# A minibinder on a response regulatory domain

We begin with an 89-residue minibinder that rests its third and fourth helices against its target, a response regulatory domain-containing protein from Bacteroidota. Every structure and binding outcome here is computed, not measured.

Here is the target: MSQINILAVANHPEILETIIRLINQNEQWHGLPAGSLEEAEEVLRLNSIDLVLLGVGVDEETGEHITSLCRSIDPRIVCLRHFGGGSGLLYSEIRHALAGG

And here is the starting design: SKKELKKLIKELKKEYKGIKSLIDKELRKAIEKFIKNGNPTLEEALAFKKKIPNYYMKNVKKYSKLESYKFNKVFNALDDVIEFLLQQQ

On the binder's helix 3, P53, Y56, M57 and V60 cover target loops around V56, D59 and F83, with a salt bridge at either end. Helix 4 runs from the target's H12 and I15, past its glycine loop at G84, G85 and G86, to its L89. We compare each design with the current lead, initially this starting design.

## The central patch and its neighbours

If the binder undergoes N72->F, its complex with the target is predicted to form far more readily. In helix 4, the asparagine touches the target's I15, V56 and G84, and hydrogen-bonds to the G84 backbone. Phenylalanine gives up that bond but also reaches T18, I19 and G85. Burying this largely nonpolar patch under a ring probably outweighs the lost bond. This design becomes the current lead.

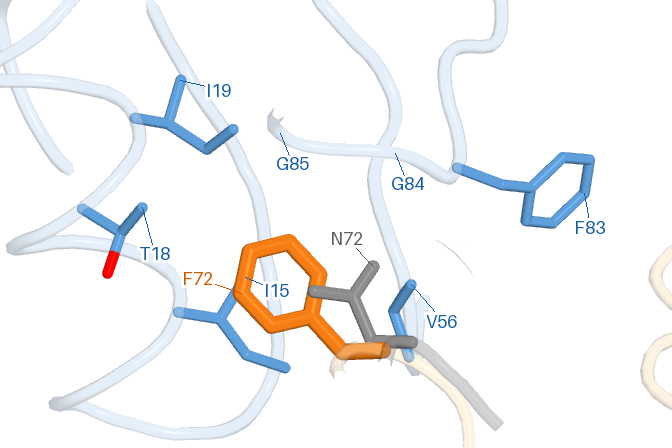
N72->F beside the target's I15, T18, I19 and V56, with the old side chain gray, the new one orange and target residues blue. Throughout, dashed lines are the polar contacts of just the one model drawn; the text follows the consensus of the predictions, so the two can differ.

Over on helix 3, the predicted outcome of P53->V is a loss of binding. Proline lies against the target's F83, and so does valine, so the contacts don't explain the difference. We keep proline.

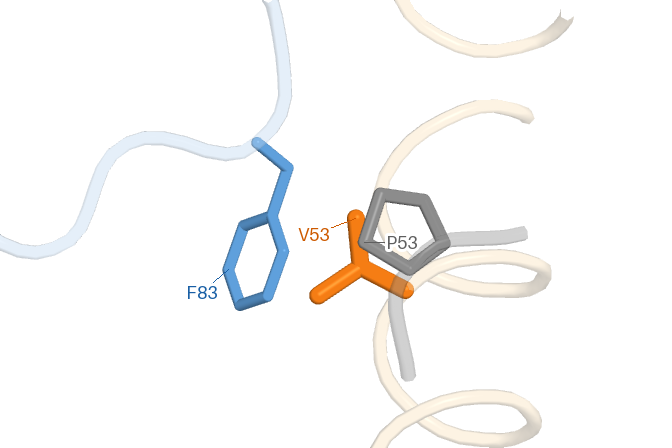
P53->V next to the target's F83.

Swapping in L66->E on helix 4 is expected to give a stronger binder. Leucine only grazes the target's H12, whereas glutamate hydrogen-bonds to it, and the binder's K65 now meets that histidine too. A carboxylate can accept a hydrogen bond from a histidine ring, which plausibly explains the gain. E66 joins F72 in the current lead.

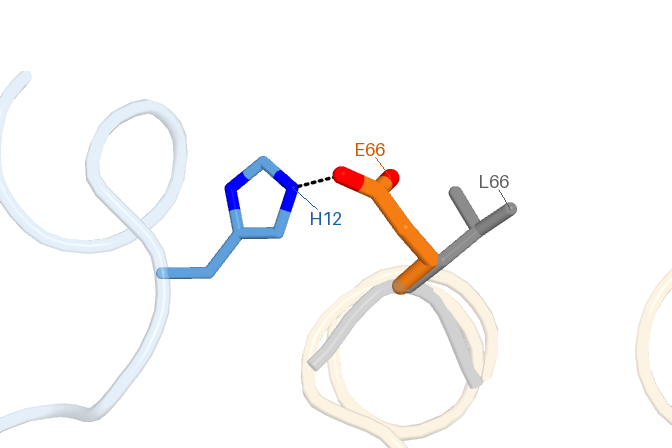
L66->E next to the target's H12.

If we make the edit F72->V, the complex is predicted to form far less readily. Phenylalanine spans the patch from the target's I15 to G85, but the valine design has no reliable placement, so we have no new contacts to read. Valine may simply be too short to cover that surface. F72 stays.

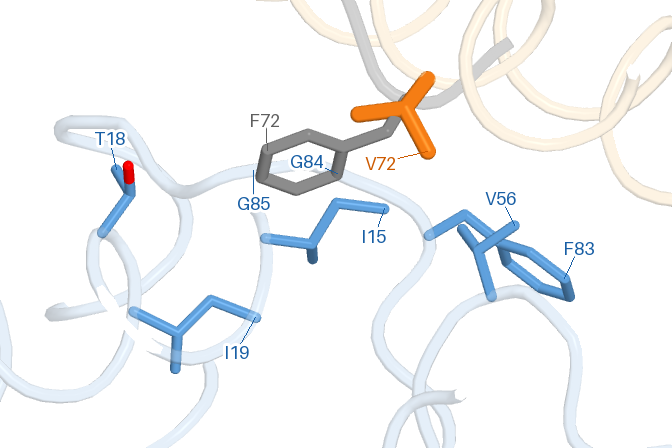
F72->V among the target's I15, T18, I19, V56 and G85.

The computed outcome of E66->R is a loss of binding. Arginine only brushes the target's H12, so the hydrogen bond goes, along with the contact from the binder's K65 to H12. A new bond from the binder's Y69 to the target's E14 does not compensate. Neither leucine nor arginine offers a side-chain acceptor, which seems to be what this histidine favors. We keep glutamate.

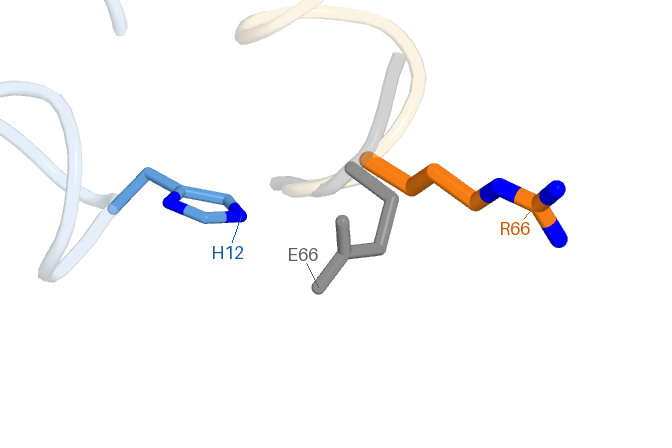
E66->R beside the target's H12.

## Along the face of helix 4

Swapping in N76->T leaves us with a stronger predicted binder. Both side chains touch the target's G85 and hydrogen-bond to its backbone. The differences appear farther along: the binder's D79 now contacts the target's G86 and bonds to its backbone, and the binder's E83 bonds to the backbone of the target's L89. The compact threonine may let the helix settle better against the loop. We carry T76 forward in the current lead.

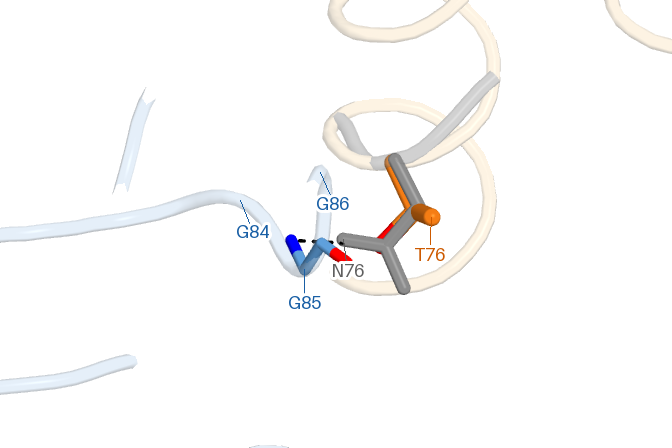
N76->T against the target's G84, G85 and G86.

If the binder undergoes Y69->Q, the complex is expected to form far less readily. The tyrosine lies across the target's H12, E14 and I15. With glutamine, the binder's position is too uncertain to describe. We can only infer that a flexible amide is a poor substitute for a broad aromatic face, and Y69 remains.

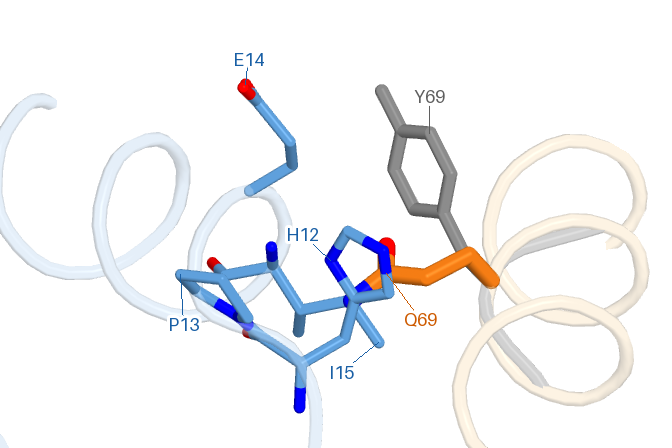
Y69->Q, laid onto the earlier design's pose, near the target's H12, P13, E14 and I15.

The modelled outcome of F72->Y is a loss of binding. Tyrosine still touches the target's I15, V56, G84 and G85, but loses T18 and I19. The binder's bonds to the target backbone at G86 and L89 go too. The added hydroxyl probably fits this nonpolar patch poorly and shifts the ring, and the current lead stands.

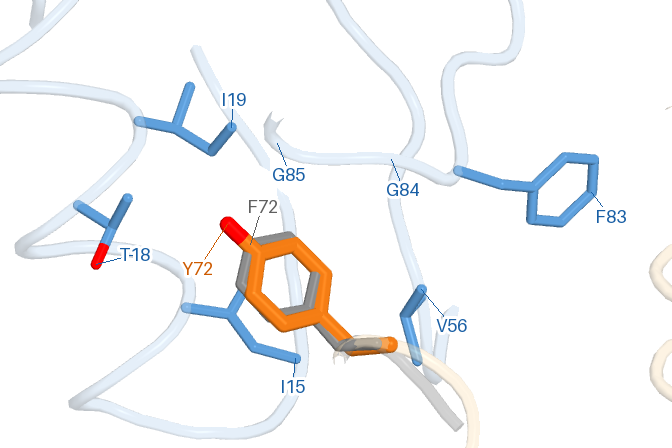
F72->Y among the target's I15, T18, I19, V56 and G84.

Swapping in E83->Q, late in helix 4, gives a binder predicted to be about equally good. Glutamate touches the target's G86, G88 and L89, with backbone hydrogen bonds to the latter pair. Glutamine retains only a contact with G88. Those bonds apparently add little, perhaps because water competes for them at the rim. We stay with E83.

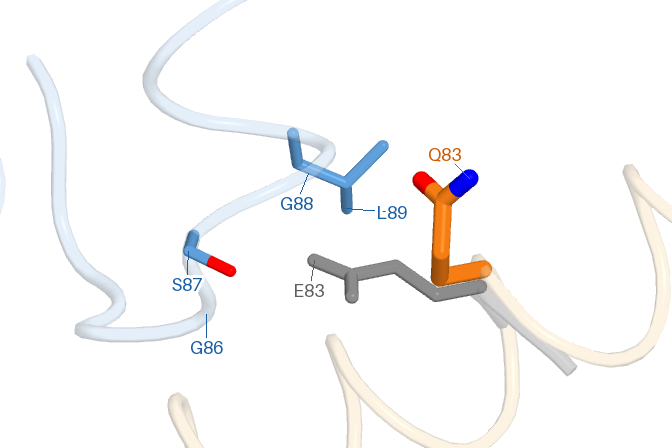
E83->Q beside the target's G86, S87, G88 and L89.

If we make L86->M, about a turn farther on, the complex is predicted to form about as readily. Leucine hardly reaches the target's L89, while the longer methionine rests against it. An extra contact at this edge seems to be worth little, and the edit is not carried forward.

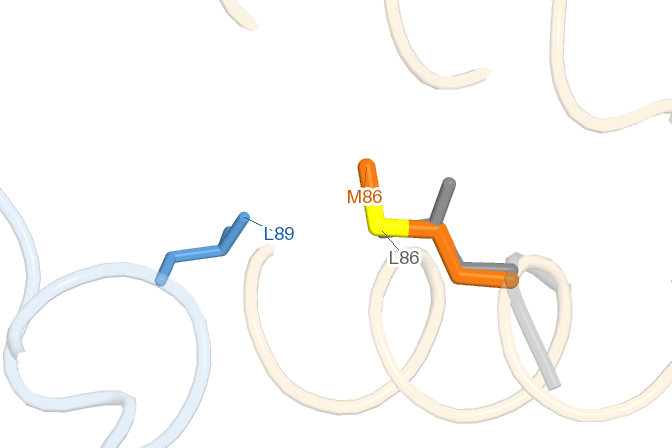
L86->M next to the target's L89.

## The surface around the target's V56

The predicted outcome of F72->S is a large loss of binding. Serine touches the target's I15 and V56 but leaves T18, I19, G84 and G85. The binder's T76 and D79 also lose contacts with the glycine loop. Helix 3 gains a salt bridge to the target's E93 and a contact with its F83, yet a small polar side chain presumably leaves too much of the patch uncovered. We retain F72.

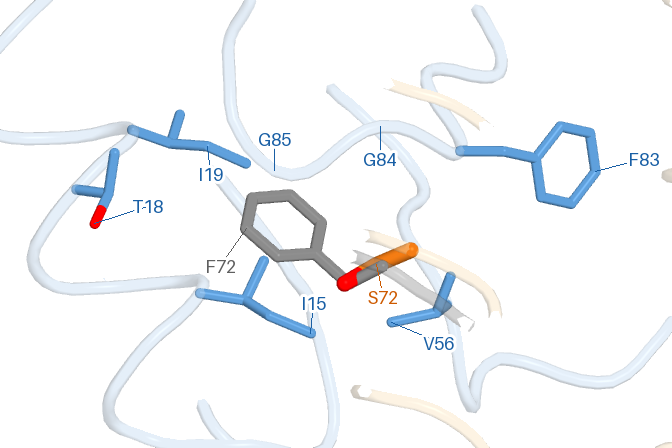
F72->S among the target's I15, T18, I19, V56 and G85.

Swapping in F72->M is expected to leave a far weaker binder. Methionine reaches the target's I15, V56, G84 and G85 but misses T18 and I19, and the changes elsewhere match those with serine. Notice that it touches the same residues as tyrosine, with a larger penalty. That suggests a flat, rigid ring matters beyond being hydrophobic. The current lead is unchanged.

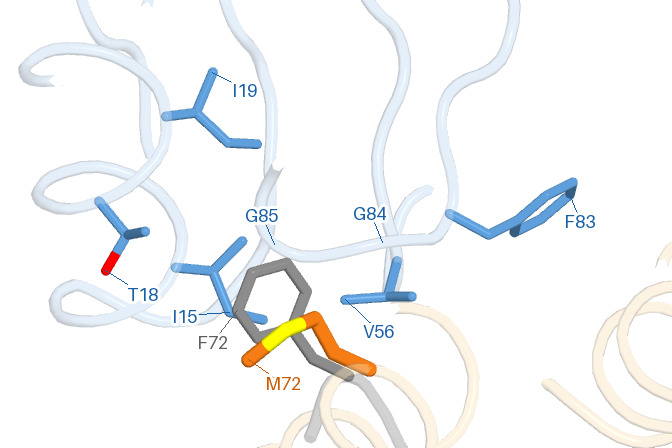
F72->M among the target's I15, T18, I19, V56 and G84.

If the binder undergoes F75->I, a turn along helix 4, the complex is predicted to form less readily. Phenylalanine bridges the target's V56 and F83. Isoleucine keeps F83 and picks up G84, but lets go of V56. The binder's V60 and D79 also part from the target's G57 and G86, respectively. The shorter, branched side chain seems unable to span the same gap, so F75 stays.

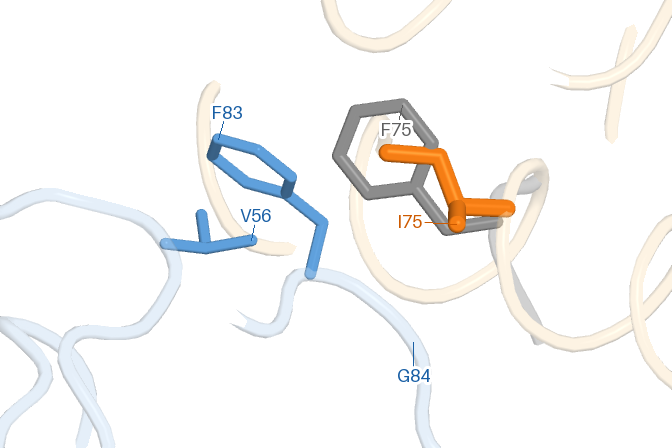
F75->I beside the target's V56, F83 and G84.

## Helix 3 and the target's loops

The computed outcome of N59->R is no real change in binding. Neither side chain at this helix 3 position makes a lasting contact with the target, so the added charge probably has no partner. We keep asparagine.

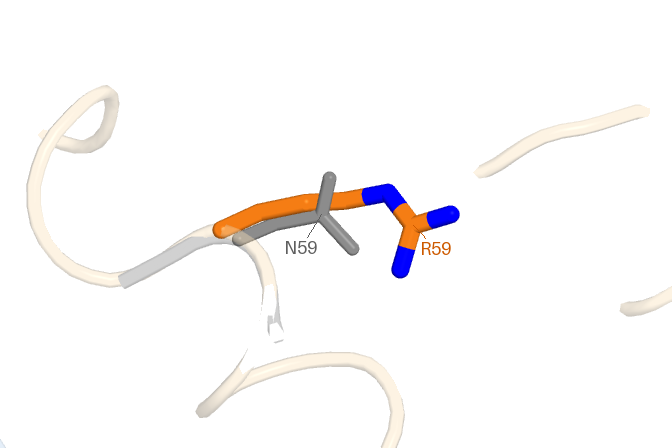
N59->R, with no target residue close enough to be drawn.

Swapping in D79->W on helix 4 leaves a weaker predicted binder. Aspartate touches the target's G86 and L89 and hydrogen-bonds to the G86 backbone. Tryptophan lies against G84 and L89 without that bond, and the binder's E83 loses its bond to the target's G88. The exposed backbone of this loop appears to suit a small polar partner better than a bulky ring. D79 remains.

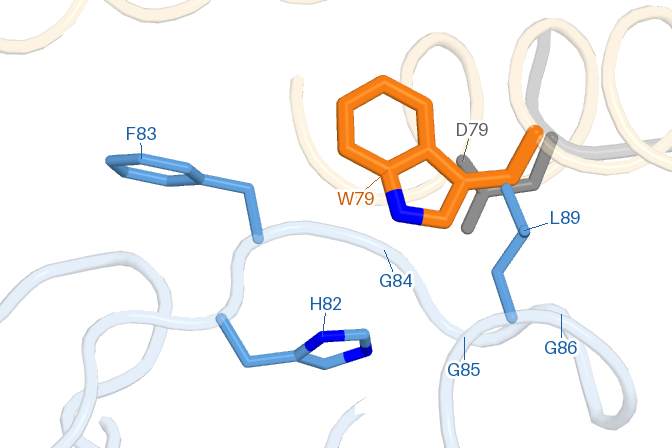
D79->W near the target's F83, G84, G85, G86 and L89.

If we make K65->R, early in helix 4, the complex is expected to form about as readily. Both side chains lie against the target's N11 and H12. Both are long and positively charged, so they likely do the same job, and the current lead keeps lysine.

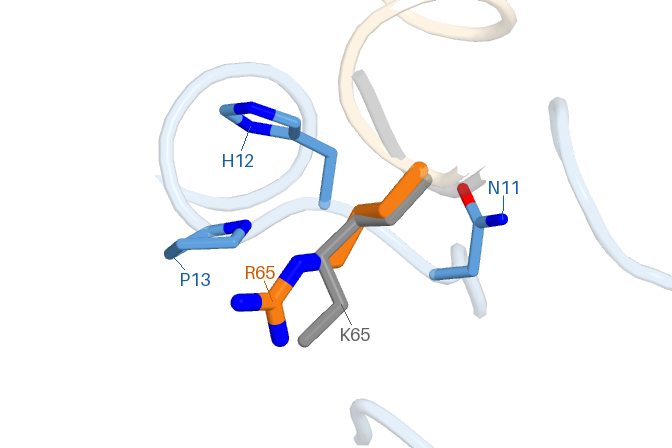
K65->R beside the target's N11, H12 and P13.

Back on helix 3, the predicted outcome of Y56->L is a large loss of binding. Tyrosine touches the target's V56 and hydrogen-bonds to its G57 backbone. Leucine keeps V56 and adds F83, but cannot make that bond. The binder's M57 also leaves the target's D59, and the binder's E83 loses its bonds to the target backbone. New polar contacts with the target's E93 and N11 do not make up for this. The hydroxyl, the ring or both may be responsible, and we keep Y56.

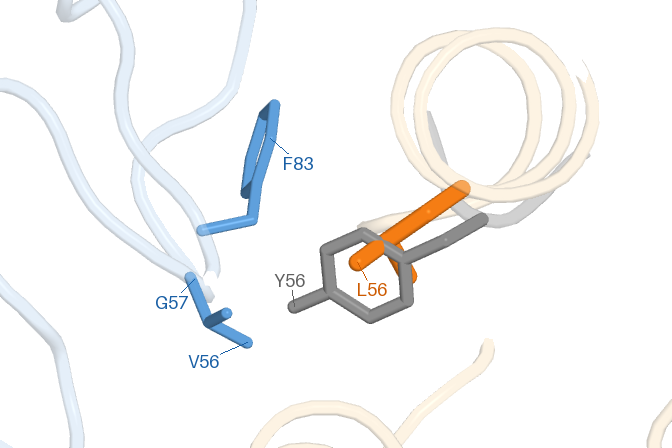
Y56->L beside the target's V56, G57 and F83.

## The whole interface

The best design of the series carries N72->F/L66->E/N76->T. It is predicted to bind far better than the starting design, and its interface is modelled with confidence.

Its sequence is: SKKELKKLIKELKKEYKGIKSLIDKELRKAIEKFIKNGNPTLEEALAFKKKIPNYYMKNVKKYSKEESYKFFKVFTALDDVIEFLLQQQ

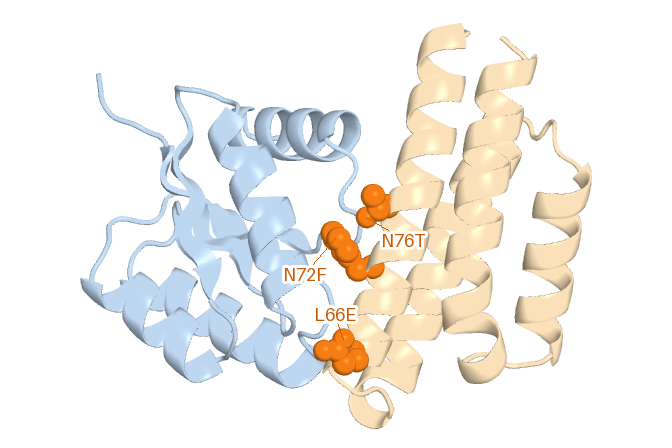
The final complex, with the target pale blue, the binder pale orange and the side chains from N72->F/L66->E/N76->T as orange spheres.

So what does this target want from a binder? Above all, the predictions favor a set of aromatic side chains. At binder position 72 they favor phenylalanine, the only residue tried there that reaches the target's T18 and I19. Around it, they favor Y69 across the target's H12, E14 and I15, F75 between its V56 and F83, and Y56 bonded to its G57 backbone.

Beside these rings, the predictions favor well-placed polar groups: glutamate at binder position 66 for the target's H12, and threonine at 76 and aspartate at 79 for the backbone of the glycine loop. Proline is preferred to valine at 53, for reasons that remain unclear. Positions 59, 65, 83 and 86 each tolerate the one edit tried.

The predictions argue against replacing the rings with small, branched or flexible side chains, even hydrophobic ones. They also argue against a hydroxyl on the ring at 72, leucine or arginine at 66, and the bulk of tryptophan at 79.